The target was ribonuclease H from Strongyloides ratti.

Target sequence: MNYQGRKPKNLFLFDGKHRVVYTDGSCINNGRFDARAGIGVYWGEGNNLNISERYDGKQSSQAAELGAAIKALKIAEKKGFFDLILYTDSDYLYKSMTQWIYRWMKNGWRDVRNRPLSNKDLFEELYNLIEKTGTNIRKIPAHSKIDGNERADSLSRRGARQDYPSVKL

Starting minibinder sequence: MTPQDKEEYSDLEQVYFAHEDGREFTEEELLKFQEIARRLLAKAGNNTPEQNEFILKIYGILSRLIEEVRQ

Computed backbone of the complex, before any changes:
Amino acid sequence: MNYQGRKPKNLFLFDGKHRVVYTDGSCINNGRFDARAGIGVYWGEGNNLNISERYDGKQSSQAAELGAAIKALKIAEKKGFFDLILYTDSDYLYKSMTQWIYRWMKNGWRDVRNRPLSNKDLFEELYNLIEKTGTNIRKIPAHSKIDGNERADSLSRRGARQDYPSVKL
Amino acid sequence: MTPQDKEEYSDLEQVYFAHEDGREFTEEELLKFQEIARRLLAKAGNNTPEQNEFILKIYGILSRLIEEVRQ
């Protein structure tokens, strides 16, 4: 980062009239007891609303993907940003919000084993935020090397490496 | 794919993501998911190449997990 350089005046990304945000979640040692999740939110270069932090929910990759989108849309709601495009490379996030959510709402939020759906609270919260903000979820193709997605990925991986203040050593 | 097949395909997708997140399944559950995958492969002509590729992948994962739980 160049601390002394002047940046362009436009701190947000737009696609036509629609404000754009990229989100990503990551999880070191995913599926293990020592998993560490982080979230990244990228609004544009040098934007003070960008997020890079340790995810404080369930330490899993899928939970972090949902958590990053939730964080972004909570910011959008607070700032009065509406009719956004949220880009994600997560099939889990994309399919859950565009396809699976409608079956879950009909079946009482049951998973494939007919047990209470894991991550139900995250799915419900994200769905409500998408509705409130008028957000369009778009899936980034694999290996596309889109700058905004790479920035969000970097922010999430950096966030995952942050330590919390220890509660016990 | 029929509506029922699309629903079962979606179930296999959700199993895949649960597996990636480290969730475990019983032998009974794994055998049920494997039977679904086998049925969809028996109708491979009704699927896109991308769908068949995924079904083969999850079938292999399920087979490996079944062997692991039987040990």

All structures, and every verdict on whether a mutation strengthened, weakened or preserved binding, were computed rather than measured.

## Candidate 1

E7Q+S10F+Q14I+D21R was applied to the starting binder, the first incumbent. Its Glu7 had formed a salt bridge with target Arg103, and Ser10 a hydrogen bond with target Trp100. Gln14 had rested on the target's Trp100, Trp104 and Val112, while Asp21 had hydrogen-bonded to the target's Asn30 and Ser60 and touched its Gln62. The candidate was predicted to bind far worse and had no reliable pose. Arginine may have been too long for Asp21's polar site.

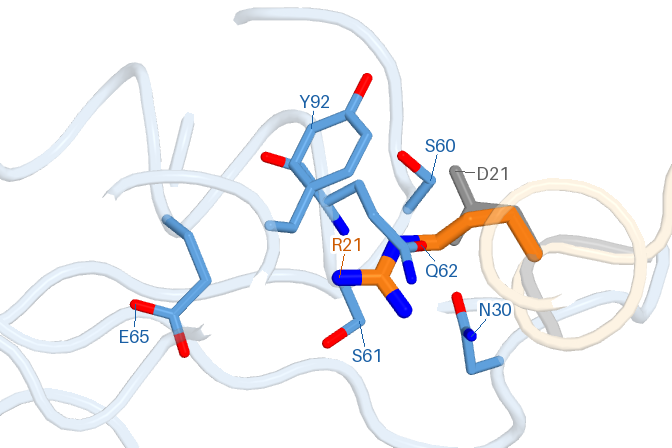
D21R overlaid on the incumbent's pose near Asn30, Ser60 and Gln62, with the old side chain gray, the new one orange and target residues blue. Dashes in these pictures mark polar contacts in a single prediction; only those that persist from model to model count as bonds in the text.

## Candidate 2

S10L+E13Q+Q14I+E20H again altered the binder's Ser10 and Gln14. It also replaced Glu13, which had lain against target Trp100 and paired with target Lys95, and Glu20, whose backbone had bonded to target Asn30. The set was computed to be highly unfavorable. No dependable placement emerged, perhaps because several polar interactions were removed together.

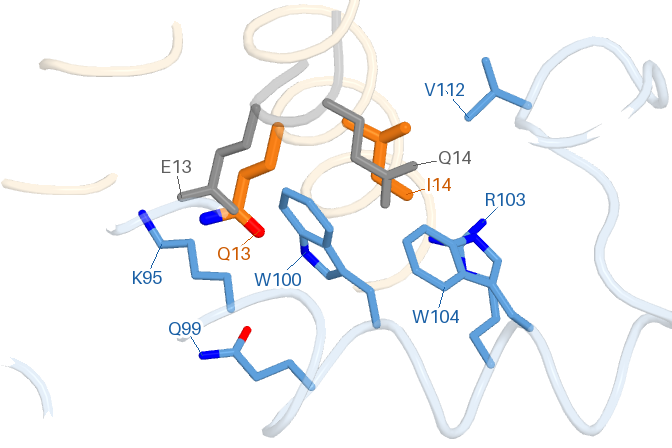
Q14I and E13Q near target Lys95, Trp100, Trp104 and Val112.

## Candidate 3

F17N+D21Y changed the binder's Phe17, which had packed against the target's Asp91, Tyr92 and Trp100, along with the hydrogen-bonding Asp21. These mutations were predicted to impair binding severely, leaving the pose uncertain. An aromatic patch had lost its partner ring while a polar site received one, and either mismatch could have been responsible.

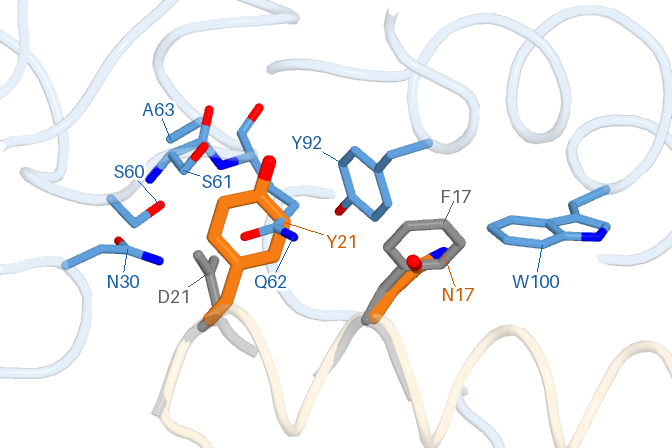
D21Y and F17N on the incumbent's pose, near target Asn30, Ser60, Tyr92 and Trp100.

## Candidate 4

E13K+Q14N+F17K+E24L replaced three binder residues that had contacted target Trp100, plus Glu24, which had only grazed target Arg113. Predicted binding was much worse, with no credible pose. The added lysines may have been repelled by a surface already bearing the target's Lys95 and Arg103.

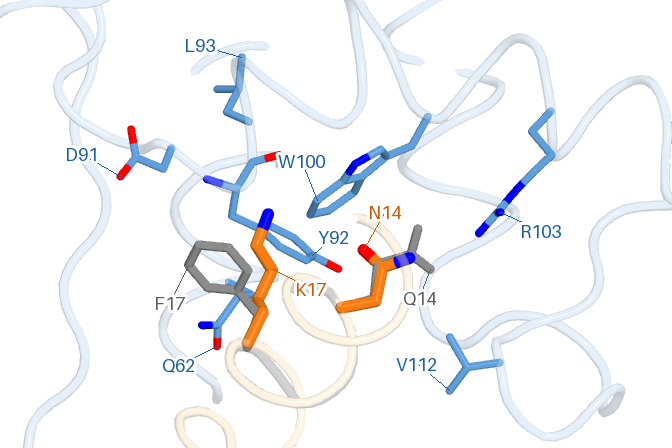
F17K and Q14N on the incumbent's pose, near target Tyr92, Trp100 and Val112.

## Candidate 5

E13Y+Q14E+F17H+R23E altered the same trio around target Trp100, together with binder Arg23, which had hydrogen-bonded to target Ser118 but sat near the like-charged target Lys58. The combination was computed to be unfavorable. Binder Glu14 and Glu23 gained salt bridges to target Arg103 and Arg113, respectively. However, Tyr13 could not keep the bridge to target Lys95, and both it and His17 lost target Trp100, which plausibly outweighed the gains.

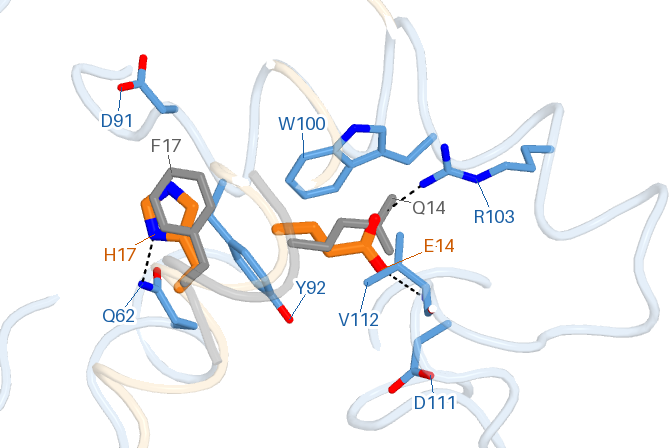
Q14E and F17H near target Gln62, Tyr92, Trp100 and Arg103.

## Candidate 6

E7R+S10R+F25N+F33Y revisited binder positions 7 and 10, which had contacted target Arg103 and Trp100. It also changed Phe25 and Phe33, which had leaned on target Arg113 and Val112, respectively. This candidate was predicted to bind far worse and could not be placed reliably. Added positive charge or poorer nonpolar packing could have explained this.

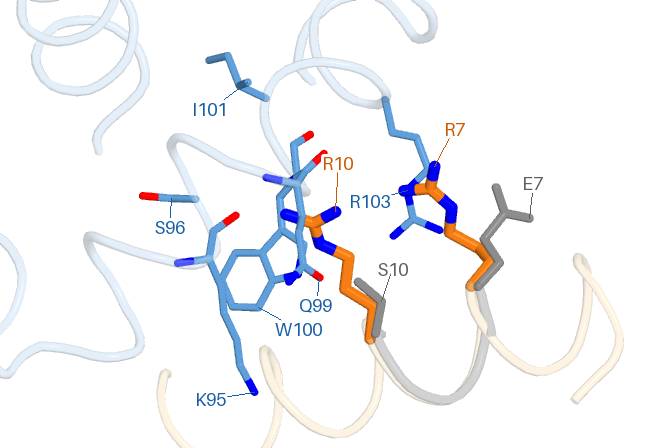
S10R and E7R on the incumbent's pose, near target Trp100 and Arg103.

## Candidate 7

D11V+E13D+F25Y+E29W affected the binder's Asp11, which had paired with target Arg103 and touched target Val112, and Glu13, the partner of target Lys95. Phe25 and Glu29 had both rested on target Arg113. A large impairment of binding was predicted, and no clear pose was found. Removing two acids and shortening a third probably suited this basic surface poorly.

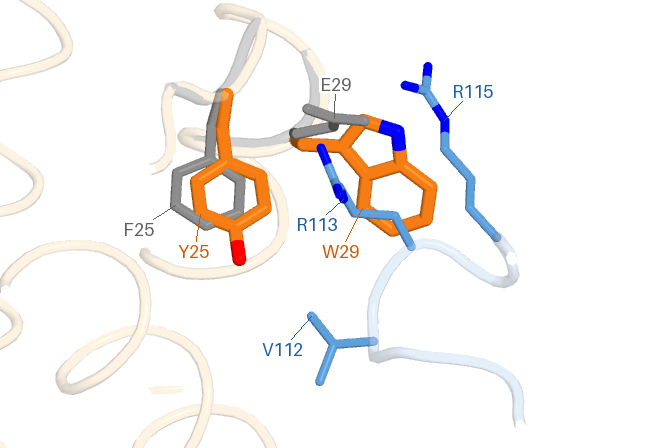
E29W and F25Y on the incumbent's pose, near target Val112, Arg113 and Arg115.

## Candidate 8

F17E+F33H replaced two binder rings, one beside target Tyr92 and Trp100 and the other on target Val112. The pair was computed to be strongly unfavorable, with the binder's position unresolved. Both replacements were more polar and presumably covered these hydrophobic surfaces less well.

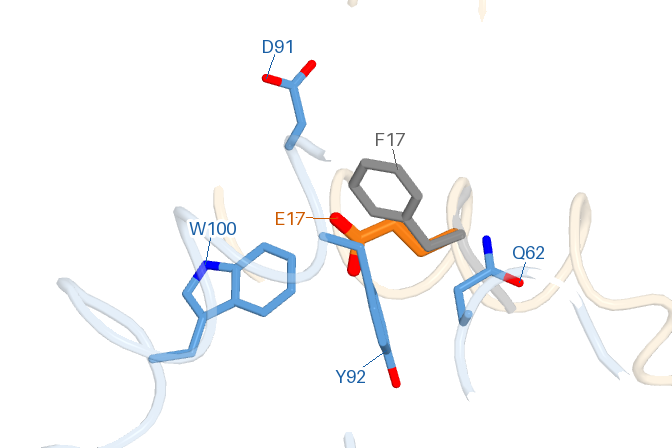
F17E on the incumbent's pose, near target Asp91, Tyr92 and Trp100.

## Candidate 9

F17A+D21M+G22V+F33V changed the same two phenylalanines, the hydrogen-bonding Asp21, and binder Gly22, which had brushed target Gly31. Binding was predicted to be far worse, and the pose moved. Ala17 still touched target Tyr92 and Trp100, but Met21 traded aspartate's hydrogen bonds for contact with target Ser118. Neither valine held a steady contact. Smaller side chains and lost polar anchoring likely loosened the fit.

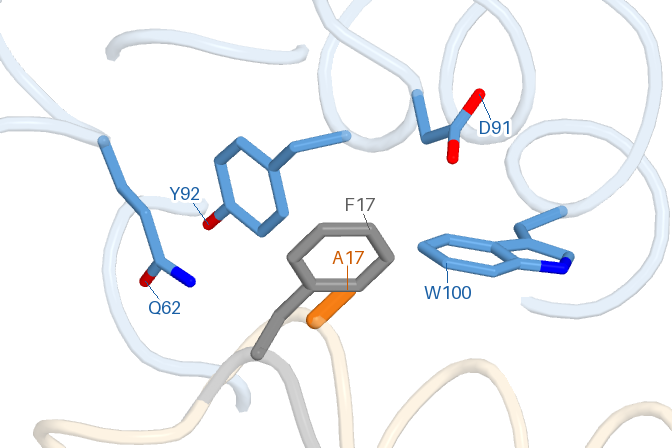
F17A near target Gln62, Tyr92 and Trp100.

## Candidate 10

F17V+G22N again altered the binder's ring at target Tyr92 and Trp100 and its glycine near target Gly31. The candidate was predicted to bind worse. Val17 reached both aromatics but lost target Asp91, and Asn22 remained peripheral. Hydrogen bonds from binder Glu20 to target Asn30 and binder Asp21 to target Ser60 disappeared, suggesting a disturbance at the end of the first helix.

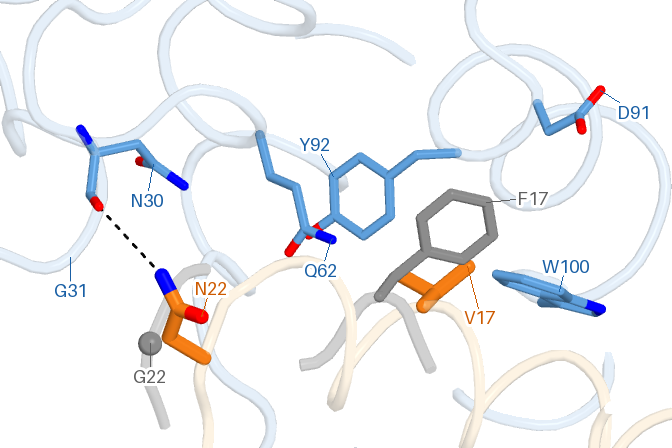
F17V and G22N near target Gly31, Tyr92 and Trp100.

## Candidate 11

E13W+D21T replaced two binder acids, one paired with target Lys95 and the other bonded to target Asn30 and Ser60. The mutations were predicted to impair binding. Trp13 still packed against target Lys95 and Trp100, and Thr21 against target Gln62, but the salt bridge and both hydrogen bonds were gone. Packing alone apparently could not compensate.

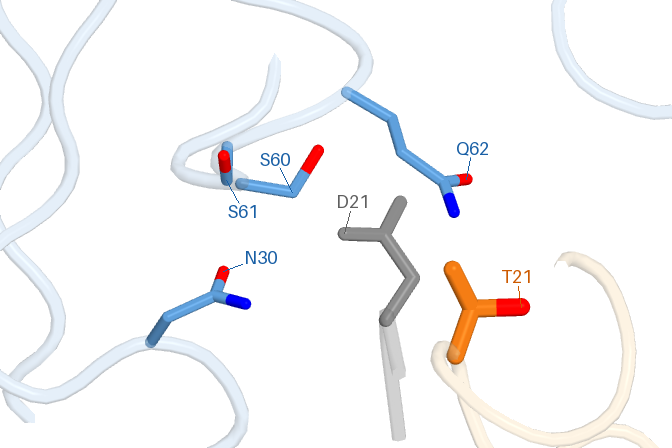
D21T near target Asn30, Ser60 and Gln62.

## Candidate 12

F17H+E29L changed the binder's ring on target Tyr92 and Trp100 and its glutamate on target Arg113. This pair was computed to be very unfavorable and gave no trustworthy pose. Because His17 had allowed a pose in candidate 5, losing the acid at position 29 may have added to the damage.

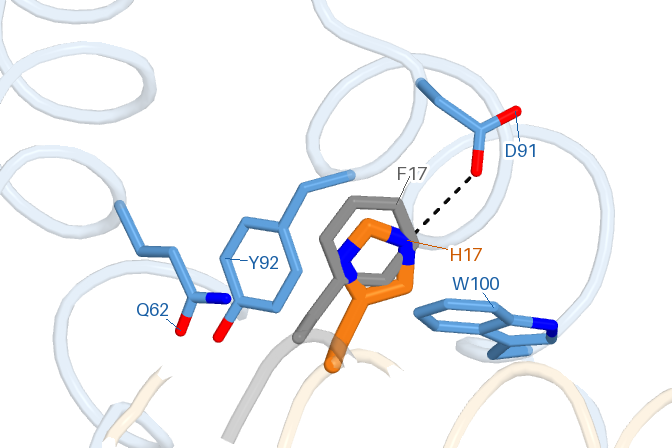
F17H near target Asp91, Tyr92 and Trp100.

## Candidate 13

E7R+E20G+R23E+F25Y replaced the binder's Glu7, paired with target Arg103; Glu20, backbone-bonded to target Asn30; Arg23, near target Lys58 and Ser118; and Phe25, on target Arg113. The candidate was predicted to bind better and became the incumbent. Binder Glu23 and Glu29 both formed salt bridges with target Arg113, while Gly20 and Tyr25 preserved the earlier contacts. Arg7 scarcely reached target Arg103. Exchanging repulsion for attraction at position 23 was a plausible cause, although that mutation was not isolated and had not rescued candidate 5.

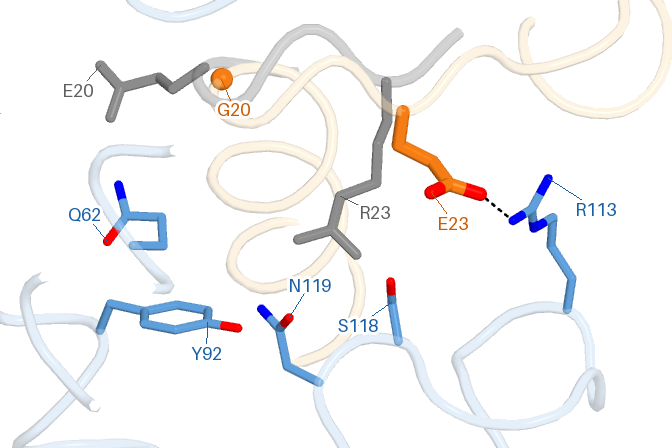
R23E and E20G near target Gln62, Arg113 and Ser118.

## Candidate 14

R7M+F17Y+G20P+E23L was made on the new incumbent. Its Arg7 had been marginal, and Phe17 had contacted the target's Gln62, Asp91, Tyr92 and Trp100. Gly20 had bonded to target Asn30, and Glu23 to target Arg113. Worse binding was predicted, in a shifted pose. Tyr17 now reached target Lys95 and Trp104, Pro20 lost the backbone bond, and Met7 and Leu23 had no stable partners. Binder Asp11 also released target Arg103, so lost salt bridges probably outweighed new hydrogen bonds elsewhere.

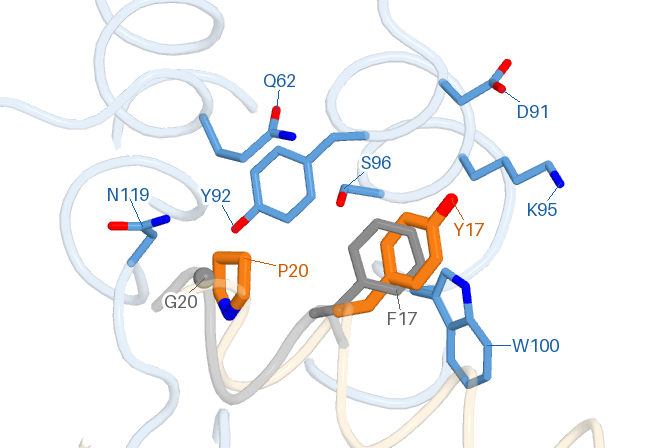
F17Y and G20P near target Gln62, Tyr92 and Trp100, with the incumbent laid onto the new pose.

## Candidate 15

G20E+Y25F restored two starting residues where the binder's Gly20 had bonded to target Asn30 and Tyr25 had rested on target Arg113. The reversions were computed to be favorable, making this the incumbent. Both contacts persisted. Binder Glu23 gained a hydrogen bond to target Ser118, Glu24 a backbone bond to target Arg115, and Phe33 contact with target Arg113, while Glu29 lost its bridge to that arginine. Glutamate may have steadied the helix better than glycine, though the two reversions were not separated.

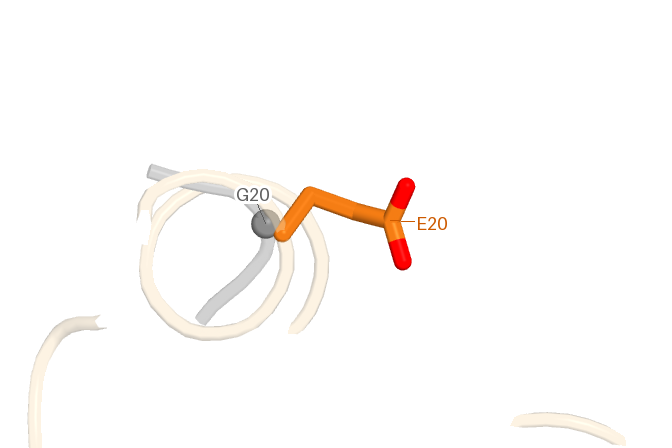
G20E, with no target residue close enough to be drawn.

## Candidate 16

Q14N+F17I+T26I+E29D altered the binder's Gln14 and Phe17, both on target Trp100; Thr26, at the fringe of target Arg115; and Glu29, now paired with that arginine. The set was predicted to impair binding greatly, and no convincing pose remained. The shorter side chains at 14, 17 and 29 may have struggled to reach their partners.

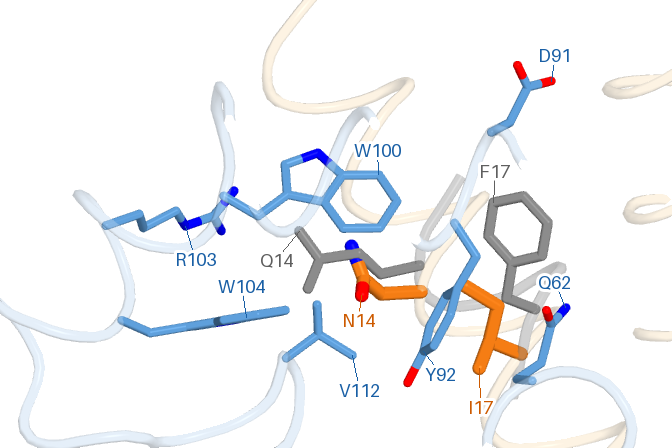
F17I and Q14N near target Tyr92, Trp100 and Val112.

## Candidate 17

D21N+E23F replaced binder Asp21, bonded to target Asn30 and Ser60, and Glu23, bonded to target Arg113 and Ser118. The candidate was predicted to bind much worse and lacked a well-defined pose. Asparagine kept roughly aspartate's shape, so the loss of negative charge at one or both positions was a likely factor.

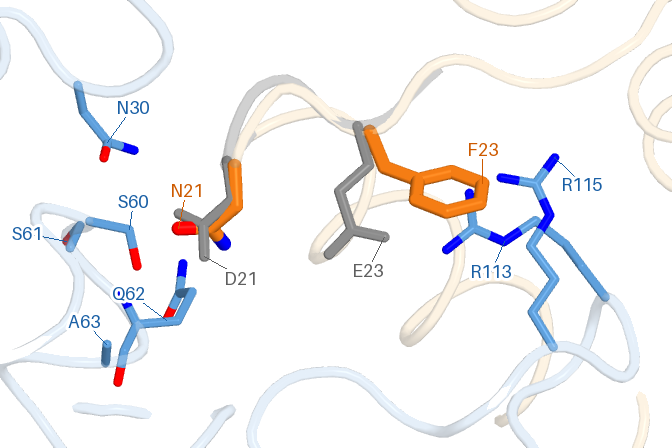
D21N and E23F on the incumbent's pose, near target Asn30, Ser60 and Arg113.

## Candidate 18

F17I+D21Q changed the binder's Phe17 and Asp21, which had both touched target Gln62 alongside their aromatic and hydrogen-bonding partners. The pair was computed to be highly unfavorable. Ile17 kept only target Tyr92 and Trp100, Gln21 kept only target Gln62, and binder Glu20 lost its bond to target Asn30. Retaining general hydrophobicity and polarity seemed insufficient without the original shapes and charge.

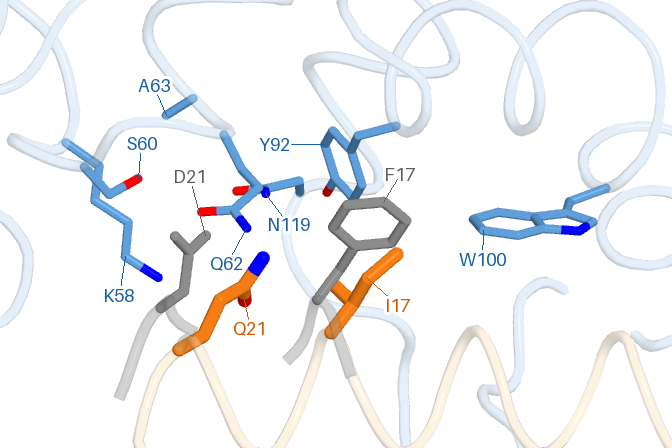
D21Q and F17I near target Ser60, Gln62, Tyr92 and Trp100.

## Final design and preferences of the target

Candidate 15 was the best overall. It differed from the start only by E7R+R23E and was predicted to bind far better, with a confidently modelled interface.

Final sequence: MTPQDKREYSDLEQVYFAHEDGEEFTEEELLKFQEIARRLLAKAGNNTPEQNEFILKIYGILSRLIEEVRQ

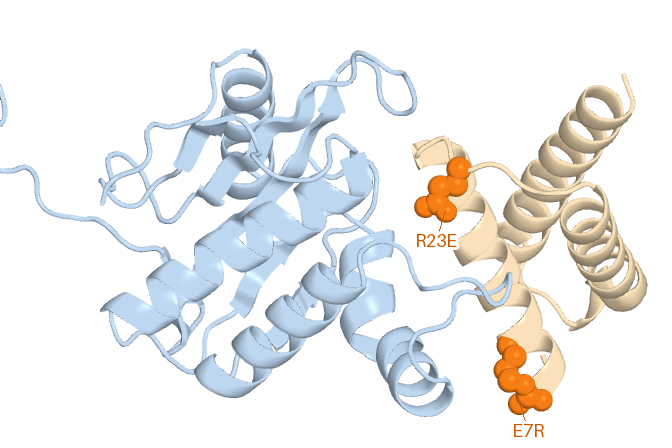
The final complex, with the target pale blue, the binder pale orange and side chains differing from the start as orange spheres.

The predictions favored a hydrophobic anchor flanked by acids. Binder Phe17 covered target Tyr92 and Trp100, Gln14 lay on target Trp100 and Val112, and Phe25 and Phe33 packed against the target's Val112–Arg113 loop. Binder Asp11, Glu13, Glu23 and Glu29 paired with target Arg103, Lys95, Arg113 and Arg115, respectively. The short acid Asp21 hydrogen-bonded to target Asn30 and Ser60. Position 7 did not need its salt bridge, although the contacts did not explain any benefit from arginine there.

The predictions argued against replacing binder residues 13, 14, 17 or 21, even conservatively, and against removing the acids facing the target's arginines. They also leaned against smaller or more polar residues at 33, and glycine or proline at 20. Because every candidate combined mutations, these preferences for individual positions remained inferences.